Side-chain recognition between an antibody Fv and a DUF1127 protein

The target is a DUF1127 domain-containing protein from Rhodobacterales, possibly a single domain of it: MAYYNDVAQRSDLVERILGTAARLFEAAAERRAQQRIYRTTLTELNALSNRELADLGLHRSELKRVAWESAQDVAA

The starting binder is an antibody Fv with these heavy and light chains: VH: QVQLVQSGAEVKETGESLNISCKVSGNNVLQSYVSWVRQMPGNGLEWMGRILIFFSGKNYRPSFQGHVTISADKSTSTAYLQWRSLKASDTAMYYCARSDLREILRRGGGKPLEIWGQGTMVTVSS VL: EIVMTQSPLTLPVTPGAPASISCRSSQSLLKSKGKNLLDWYLQKPGQSPQLLIYLASKRASGVPDRFSGSGSGTDFTLKISRVEAEDVGVYYCMQSLELPDFGQGTRLEIK

Folding the sequences together gives this model.
Amino acid sequence: MAYYNDVAQRSDLVERILGTAARLFEAAAERRAQQRIYRTTLTELNALSNRELADLGLHRSELKRVAWESAQDVAA
Amino acid sequence: QVQLVQSGAEVKETGESLNISCKVSGNNVLQSYVSWVRQMPGNGLEWMGRILIFFSGKNYRPSFQGHVTISADKSTSTAYLQWRSLKASDTAMYYCARSDLREILRRGGGKPLEIWGQGTMVTVSS
Amino acid sequence: EIVMTQSPLTLPVTPGAPASISCRSSQSLLKSKGKNLLDWYLQKPGQSPQLLIYLASKRASGVPDRFSGSGSGTDFTLKISRVEAEDVGVYYCMQSLELPDFGQGTRLEIK
């Protein structure tokens, strides 16, 4: 009985560690995807003229915030 | 799949206020530019203005500026078109339509109205 | 403001025949990188408008390939290779180079 309980307890711990590692990996991958979208979006916004930005209702001082907000919605 | 669902038809009198809504549902809805388009009875389409849902950035056609207010609530992904004091000439069908910010950028500036709401008929009696 | 002029205003077409609608802008819609910021919409009777063509020539999702757009600068054309009954409605061009302007519309009718 003690042998079975110890094995089950170690197996349970290993599963929790692997599950935590998987969640951390997924979170890191999502952050990297968001950062790629942020940089791409900001580069594209910065390439626009002030007139083009005004036609979108935006000012150049807002572009980092807009790019960051846009990147938060990472959908498949 | 993104959908735009507008509030129901309105029958009003001149001088009354009105607020009509356009809810954007689906994926990537926060990046929506929502345009408002008026169609007076028997007439063509008139673009009125637009707003970026997650942001305060908006534009008006000058002829509508001051007469209507466009606003949004990003927590509900809803855009609004508001009149403080309706005129008989405000009798029209009002559509909302969506453009996606990232697609505008990817396409090199094209801002097509890709998805349309069902329309809200507003009737203003004098 | 960019004035958008469509012709014809009414277009009767025999079923199965081709149709062609013209849109002319008061200013060039050609942006850097060769993009023409001109869209086409169809409003069928009793329905909301729907996007057909964007960037002058690109078909929107779900639009049949009998619809095509062409043109550059100030002169644009929408073509329907074989008109079907479901194509009846009012066609609008729209510029999106700045604050959008619609053309006045072309009513396509089956004769």

The site is largely helical. It combines the target's hydrophobic I37, L45, L56, L58 and V66 with polar and charged residues such as E44, E52, D55, E62, R65, E69 and S70. The heavy chain supplies most of the starting contacts through its three CDR loops, while light-chain K31 pairs with the target's E52. Residues are numbered sequentially along each chain, not by an antibody convention.

Every structure and every effect on binding described here is computed, not measured. Each candidate is made from, and compared with, the best design so far, called the reference, which at first is the starting Fv.

Heavy-chain L52V is predicted to weaken binding sharply. In the reference, this CDR-H2 leucine only grazes the target's L58, and with valine the complex cannot be modelled with confidence. So faint a contact does not explain the loss. Valine is shorter and branches closer to the backbone, so it may support the loop less well.

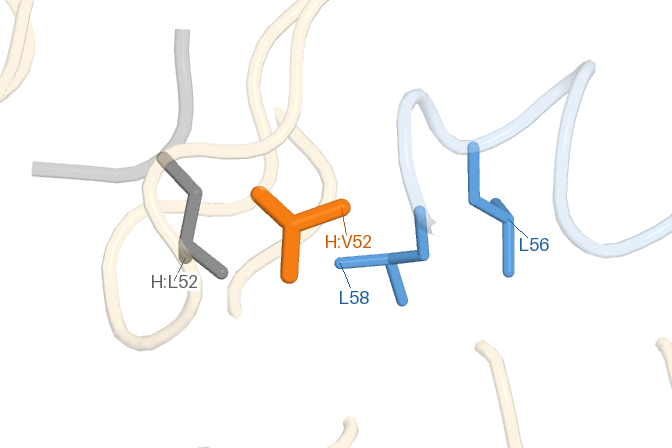
Heavy-chain L52V near the target's L56 and L58, with the old side chain in gray, the new one in orange and target residues in blue. These views use one predicted model apiece and draw its polar contacts as dashes; only those that persist from model to model count as bonds in the text.

With heavy-chain R102K, the candidate is predicted to bind much more weakly. The CDR-H3 arginine lies against the target's I37 and hydrogen-bonds to both the side chain and the backbone of S70. The lysine version has no reliable pose. Since lysine keeps the positive charge, the likely requirement is arginine's flat guanidinium group, which can donate hydrogen bonds in several directions at once.

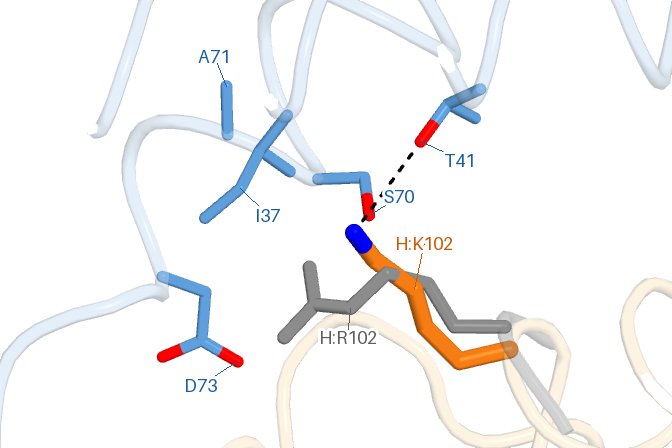
Heavy-chain R102K with the target's I37, T41, S70, A71 and D73.

Combining heavy-chain G57L with R102K is predicted to weaken binding greatly. Heavy-chain G57, in CDR-H2, just brushes the target's own G57, and the candidate's placement is uncertain. Because R102K alone already gives a large loss, this pair says little about the leucine.

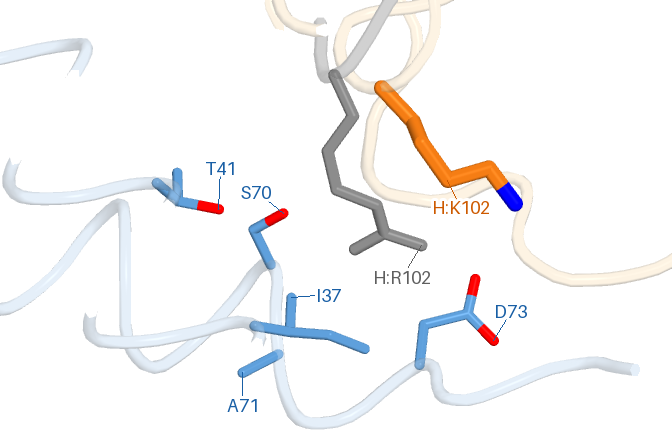
Heavy-chain R102K, laid onto the reference pose, with the target's I37, T41, S70, A71 and D73.

Heavy-chain V29L and Y33L, both in CDR-H1, are together predicted to weaken binding. V29 has only marginal contact with the target's D73, whereas Y33 both rests on the target's L56 and hydrogen-bonds to its backbone. Leucine retains hydrophobic bulk but has no hydroxyl for that bond. This is a plausible cause, although no dependable pose emerges and the mutations are not separated.

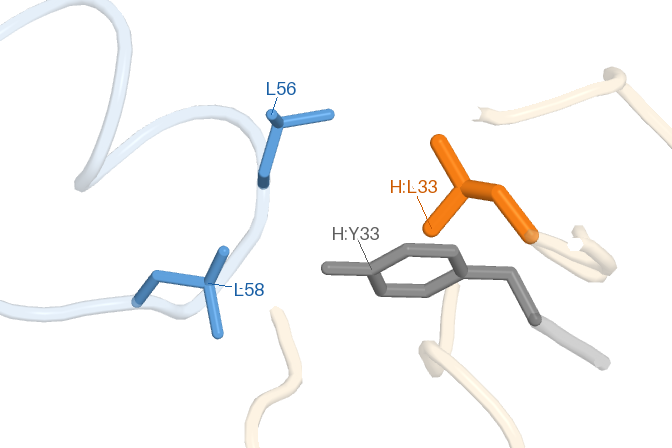
Heavy-chain Y33L with the target's L56 and L58.

For heavy-chain I104T, the prediction is much weaker binding. This CDR-H3 isoleucine sits against the target's L56, and the threonine version cannot be placed reliably. Threonine has the same branching near the backbone but is smaller and polar, which probably makes it a poor partner for a leucine.

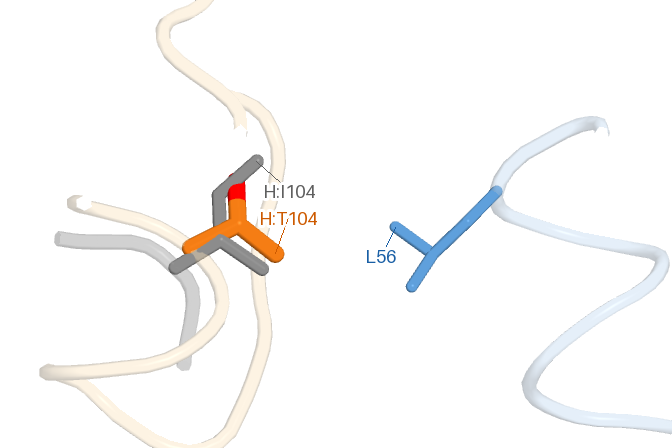
Heavy-chain I104T beside the target's L56.

Heavy-chain G57E is predicted to weaken binding by a wide margin. The glycine's light touch on the target's G57 gives way to an uncertain pose, so no new contact can be identified as the cause. A side chain here may crowd the interface or restrict a backbone shape that glycine permits, and glutamate also brings negative charge toward an already acidic site.

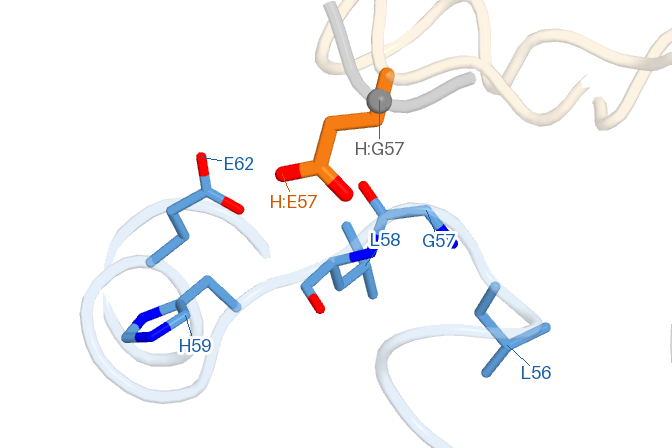
Heavy-chain G57E, laid onto the reference pose, with the target's L56, G57, L58, H59 and E62.

Light-chain E98N is predicted to weaken binding. The CDR-L3 glutamate sits at the edge of contact with the target's D55. Removing a negative charge near an aspartate might seem helpful, yet the candidate has no trustworthy pose, and the contacts leave the result unexplained. The starting Fv remains the reference.

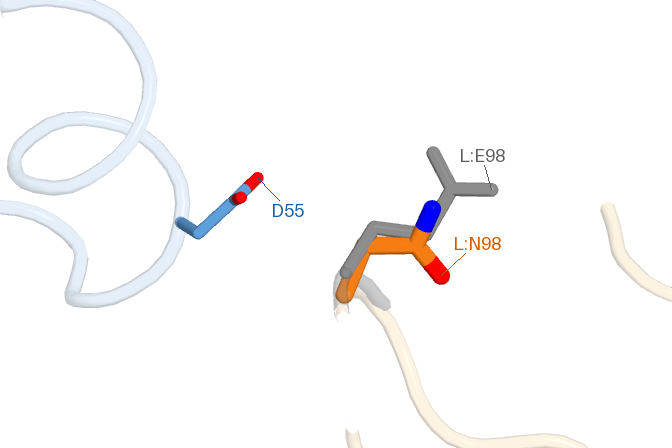
Light-chain E98N near the target's D55.

Light-chain L99G is predicted to strengthen binding. The CDR-L3 leucine has no lasting contact with the target, but the glycine hydrogen-bonds through its backbone to the target's D55. Heavy-chain R50 gains a salt bridge to the same aspartate, and heavy-chain Q31 engages the target's S70 more fully, while heavy-chain N59 loses its bonds to the backbone of A54 and G57. Removing the side chain probably lets the loops settle more closely around D55. This candidate becomes the reference.

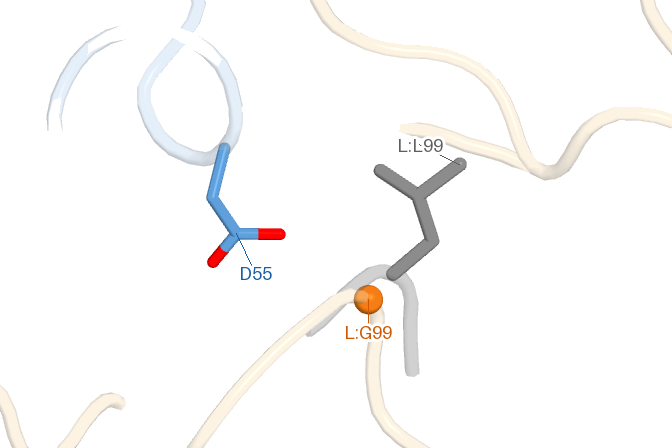
Light-chain L99G near the target's D55.

Heavy-chain F55R with R106Q is predicted to leave binding essentially unchanged. F55, in CDR-H2, lies across the target's L58, E62, R65 and V66. Arginine forms salt bridges with E62 and E69 and still touches V66, but it gives up L58 and brings its charge close to the like charge of R65. These effects may cancel. Heavy-chain position 106 only skims the target's E44 with either residue, and neither mutation is kept.

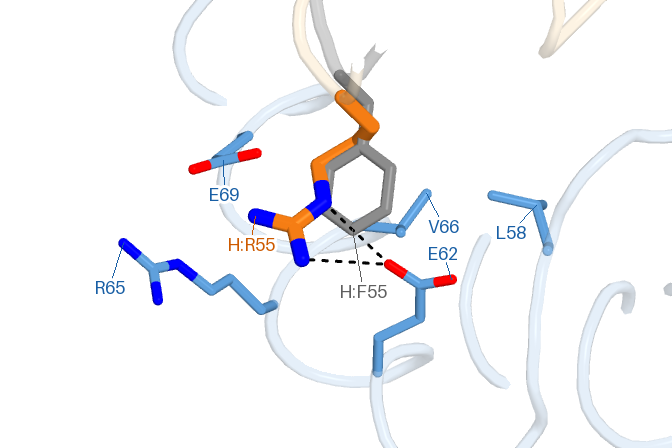
Heavy-chain F55R with the target's L58, E62, R65, V66 and E69.

Heavy-chain G57H paired with R102Y is predicted to weaken binding severely. In the reference, the glycine lightly touches the target's L56 and G57, and the arginine hydrogen-bonds to the backbone of S70. The candidate's pose is unresolved. Tyrosine lacks the guanidinium group and histidine adds a ring where there was no side chain, so either mutation could be responsible.

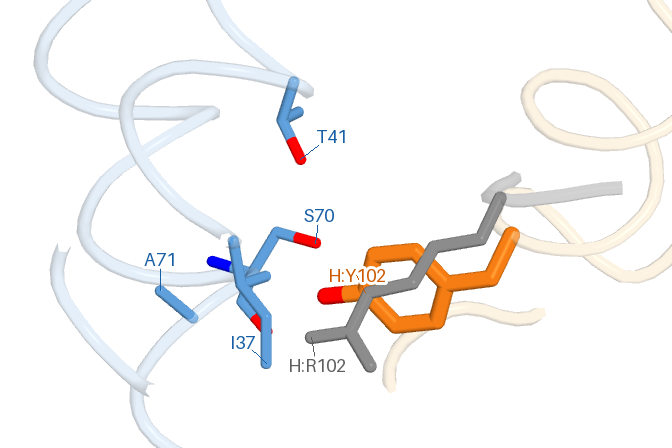
Heavy-chain R102Y, laid onto the reference pose, with the target's I37, T41, S70 and A71.

When heavy-chain Y33N is combined with F54Y, binding is predicted to weaken. The short asparagine loses both the packing and the backbone hydrogen bond that Y33 makes with the target's L56. In CDR-H2, F54 covers the target's V66, E69 and S70, whereas tyrosine keeps only E69. Neighbouring contacts also shift, and heavy-chain Q31 loses a hydrogen bond to S70. Both mutated positions lose contacts, so the cost cannot be assigned to one.

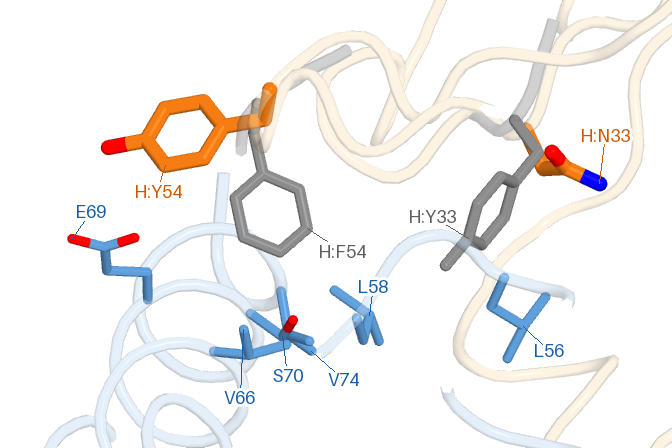
Heavy-chain F54Y and Y33N with the target's L56, L58, V66, E69, S70 and V74.

Heavy-chain F54L and G109L are jointly predicted to strengthen binding. Leucine at 54 keeps the phenylalanine's contacts with the target's V66, E69 and S70, so an aromatic ring appears unnecessary. In CDR-H3, G109 makes no persistent contact, while its replacement reaches the target's L48 and E52. Heavy-chain L30 and Q31 also gain backbone hydrogen bonds to the target's D73, as Q31 loosens its hold on S70. The added hydrophobic contact with L48 is an attractive explanation, but neither mutation is tested alone. Both pass into the new reference.

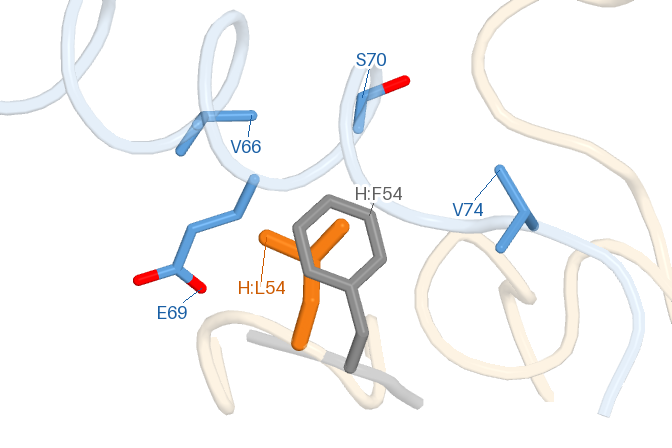
Heavy-chain F54L with the target's V66, E69, S70 and V74.

Heavy-chain F55N together with light-chain K58N is predicted to strengthen binding. The heavy-chain asparagine trades packing against the target's L58, E62 and V66 for hydrogen bonds to E62 and the backbone of G57. A small neutral amide may suit this mixed surface because it can bond to the acid without bringing a positive charge near R65, as arginine does. Light-chain position 58, in CDR-L2, has no stable target contact before or after, though an indirect contribution remains possible. Light-chain G99 loses its bond to the target's D55, but the candidate becomes the reference with both mutations.

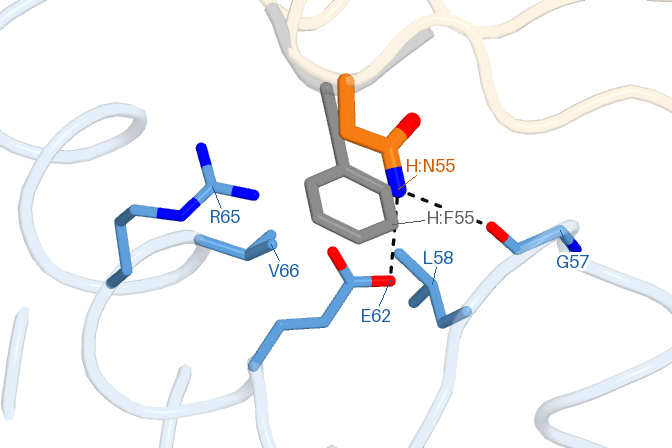
Heavy-chain F55N with the target's G57, L58, E62, R65 and V66.

Heavy-chain R50T is predicted to make little difference to binding. The CDR-H2 arginine forms a salt bridge with the target's D55 and a hydrogen bond to its backbone, and threonine keeps neither. Heavy-chain K111 also loses its salt bridge to D55, while heavy-chain N59 shifts a hydrogen bond from the target's G57 backbone to that of D55. Salt bridges can contribute little overall when their charges are equally well served by water, which may be the case here. The reference keeps R50.

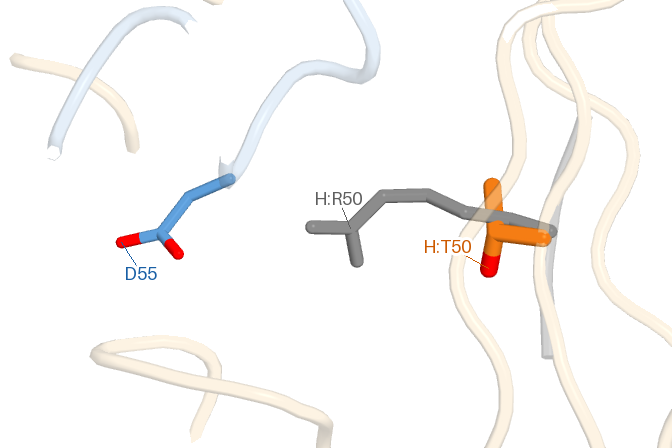
Heavy-chain R50T near the target's D55.

Heavy-chain L52A with G57Y is predicted to weaken binding substantially. Alanine loses the slight contact with the target's L58. Tyrosine finds room against the target's L56 and G57 and hydrogen-bonds to the backbone of A54. Elsewhere, however, heavy-chain Q31 loses bonds to S70 and D73, and heavy-chain R50 loses its bond to the D55 backbone. The new contacts may come at the expense of the wider fit, although L52V shows that shortening position 52 can be costly by itself.

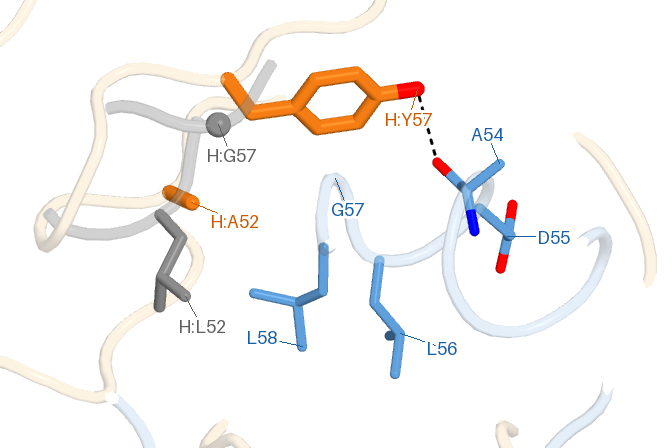
Heavy-chain G57Y and L52A with the target's A54, D55, L56, G57 and L58.

The best design overall carries heavy-chain F54L, F55N and G109L with light-chain K58N and L99G. It is predicted to bind far more strongly than the starting Fv, and its interface is modelled with confidence.

Its sequence is: VH: QVQLVQSGAEVKETGESLNISCKVSGNNVLQSYVSWVRQMPGNGLEWMGRILILNSGKNYRPSFQGHVTISADKSTSTAYLQWRSLKASDTAMYYCARSDLREILRRGLGKPLEIWGQGTMVTVSS VL: EIVMTQSPLTLPVTPGAPASISCRSSQSLLKSKGKNLLDWYLQKPGQSPQLLIYLASNRASGVPDRFSGSGSGTDFTLKISRVEAEDVGVYYCMQSLEGPDFGQGTRLEIK

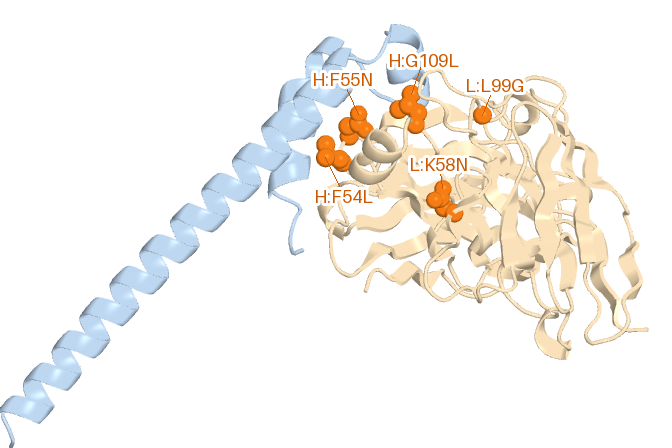
The final complex, with the target in pale blue, the binder in pale orange and side chains that differ from the start as orange spheres.

Against this target, the predictions favor hydrophobic packing combined with well-placed hydrogen bonds, many of them to the target's backbone. On the heavy chain, they favor arginine at 102 for the target's I37 and S70, tyrosine at 33 for L56, and isoleucine over threonine at 104. Leucines at heavy-chain 54 and 109 cover the target's V66 and L48, and asparagine at heavy-chain 55 serves E62 and the G57 backbone, though each of these enters with a second mutation. Glycine is favored over leucine at light-chain 99. Heavy-chain L105 against the target's E44 and L45, the CDR-H1 backbone at D73, and light-chain K31 at E52 also belong to the modelled interface but are not tested directly.

The predictions disfavor replacing heavy-chain R102, even with lysine, shortening heavy-chain L52, or changing light-chain E98 to asparagine. Every candidate that replaces heavy-chain Y33 or G57 also fares worse, although only G57E is tested alone. Salt bridges by themselves are a poor guide, since adding them at the target's E62 and E69 or removing them at D55 leaves predicted binding about the same.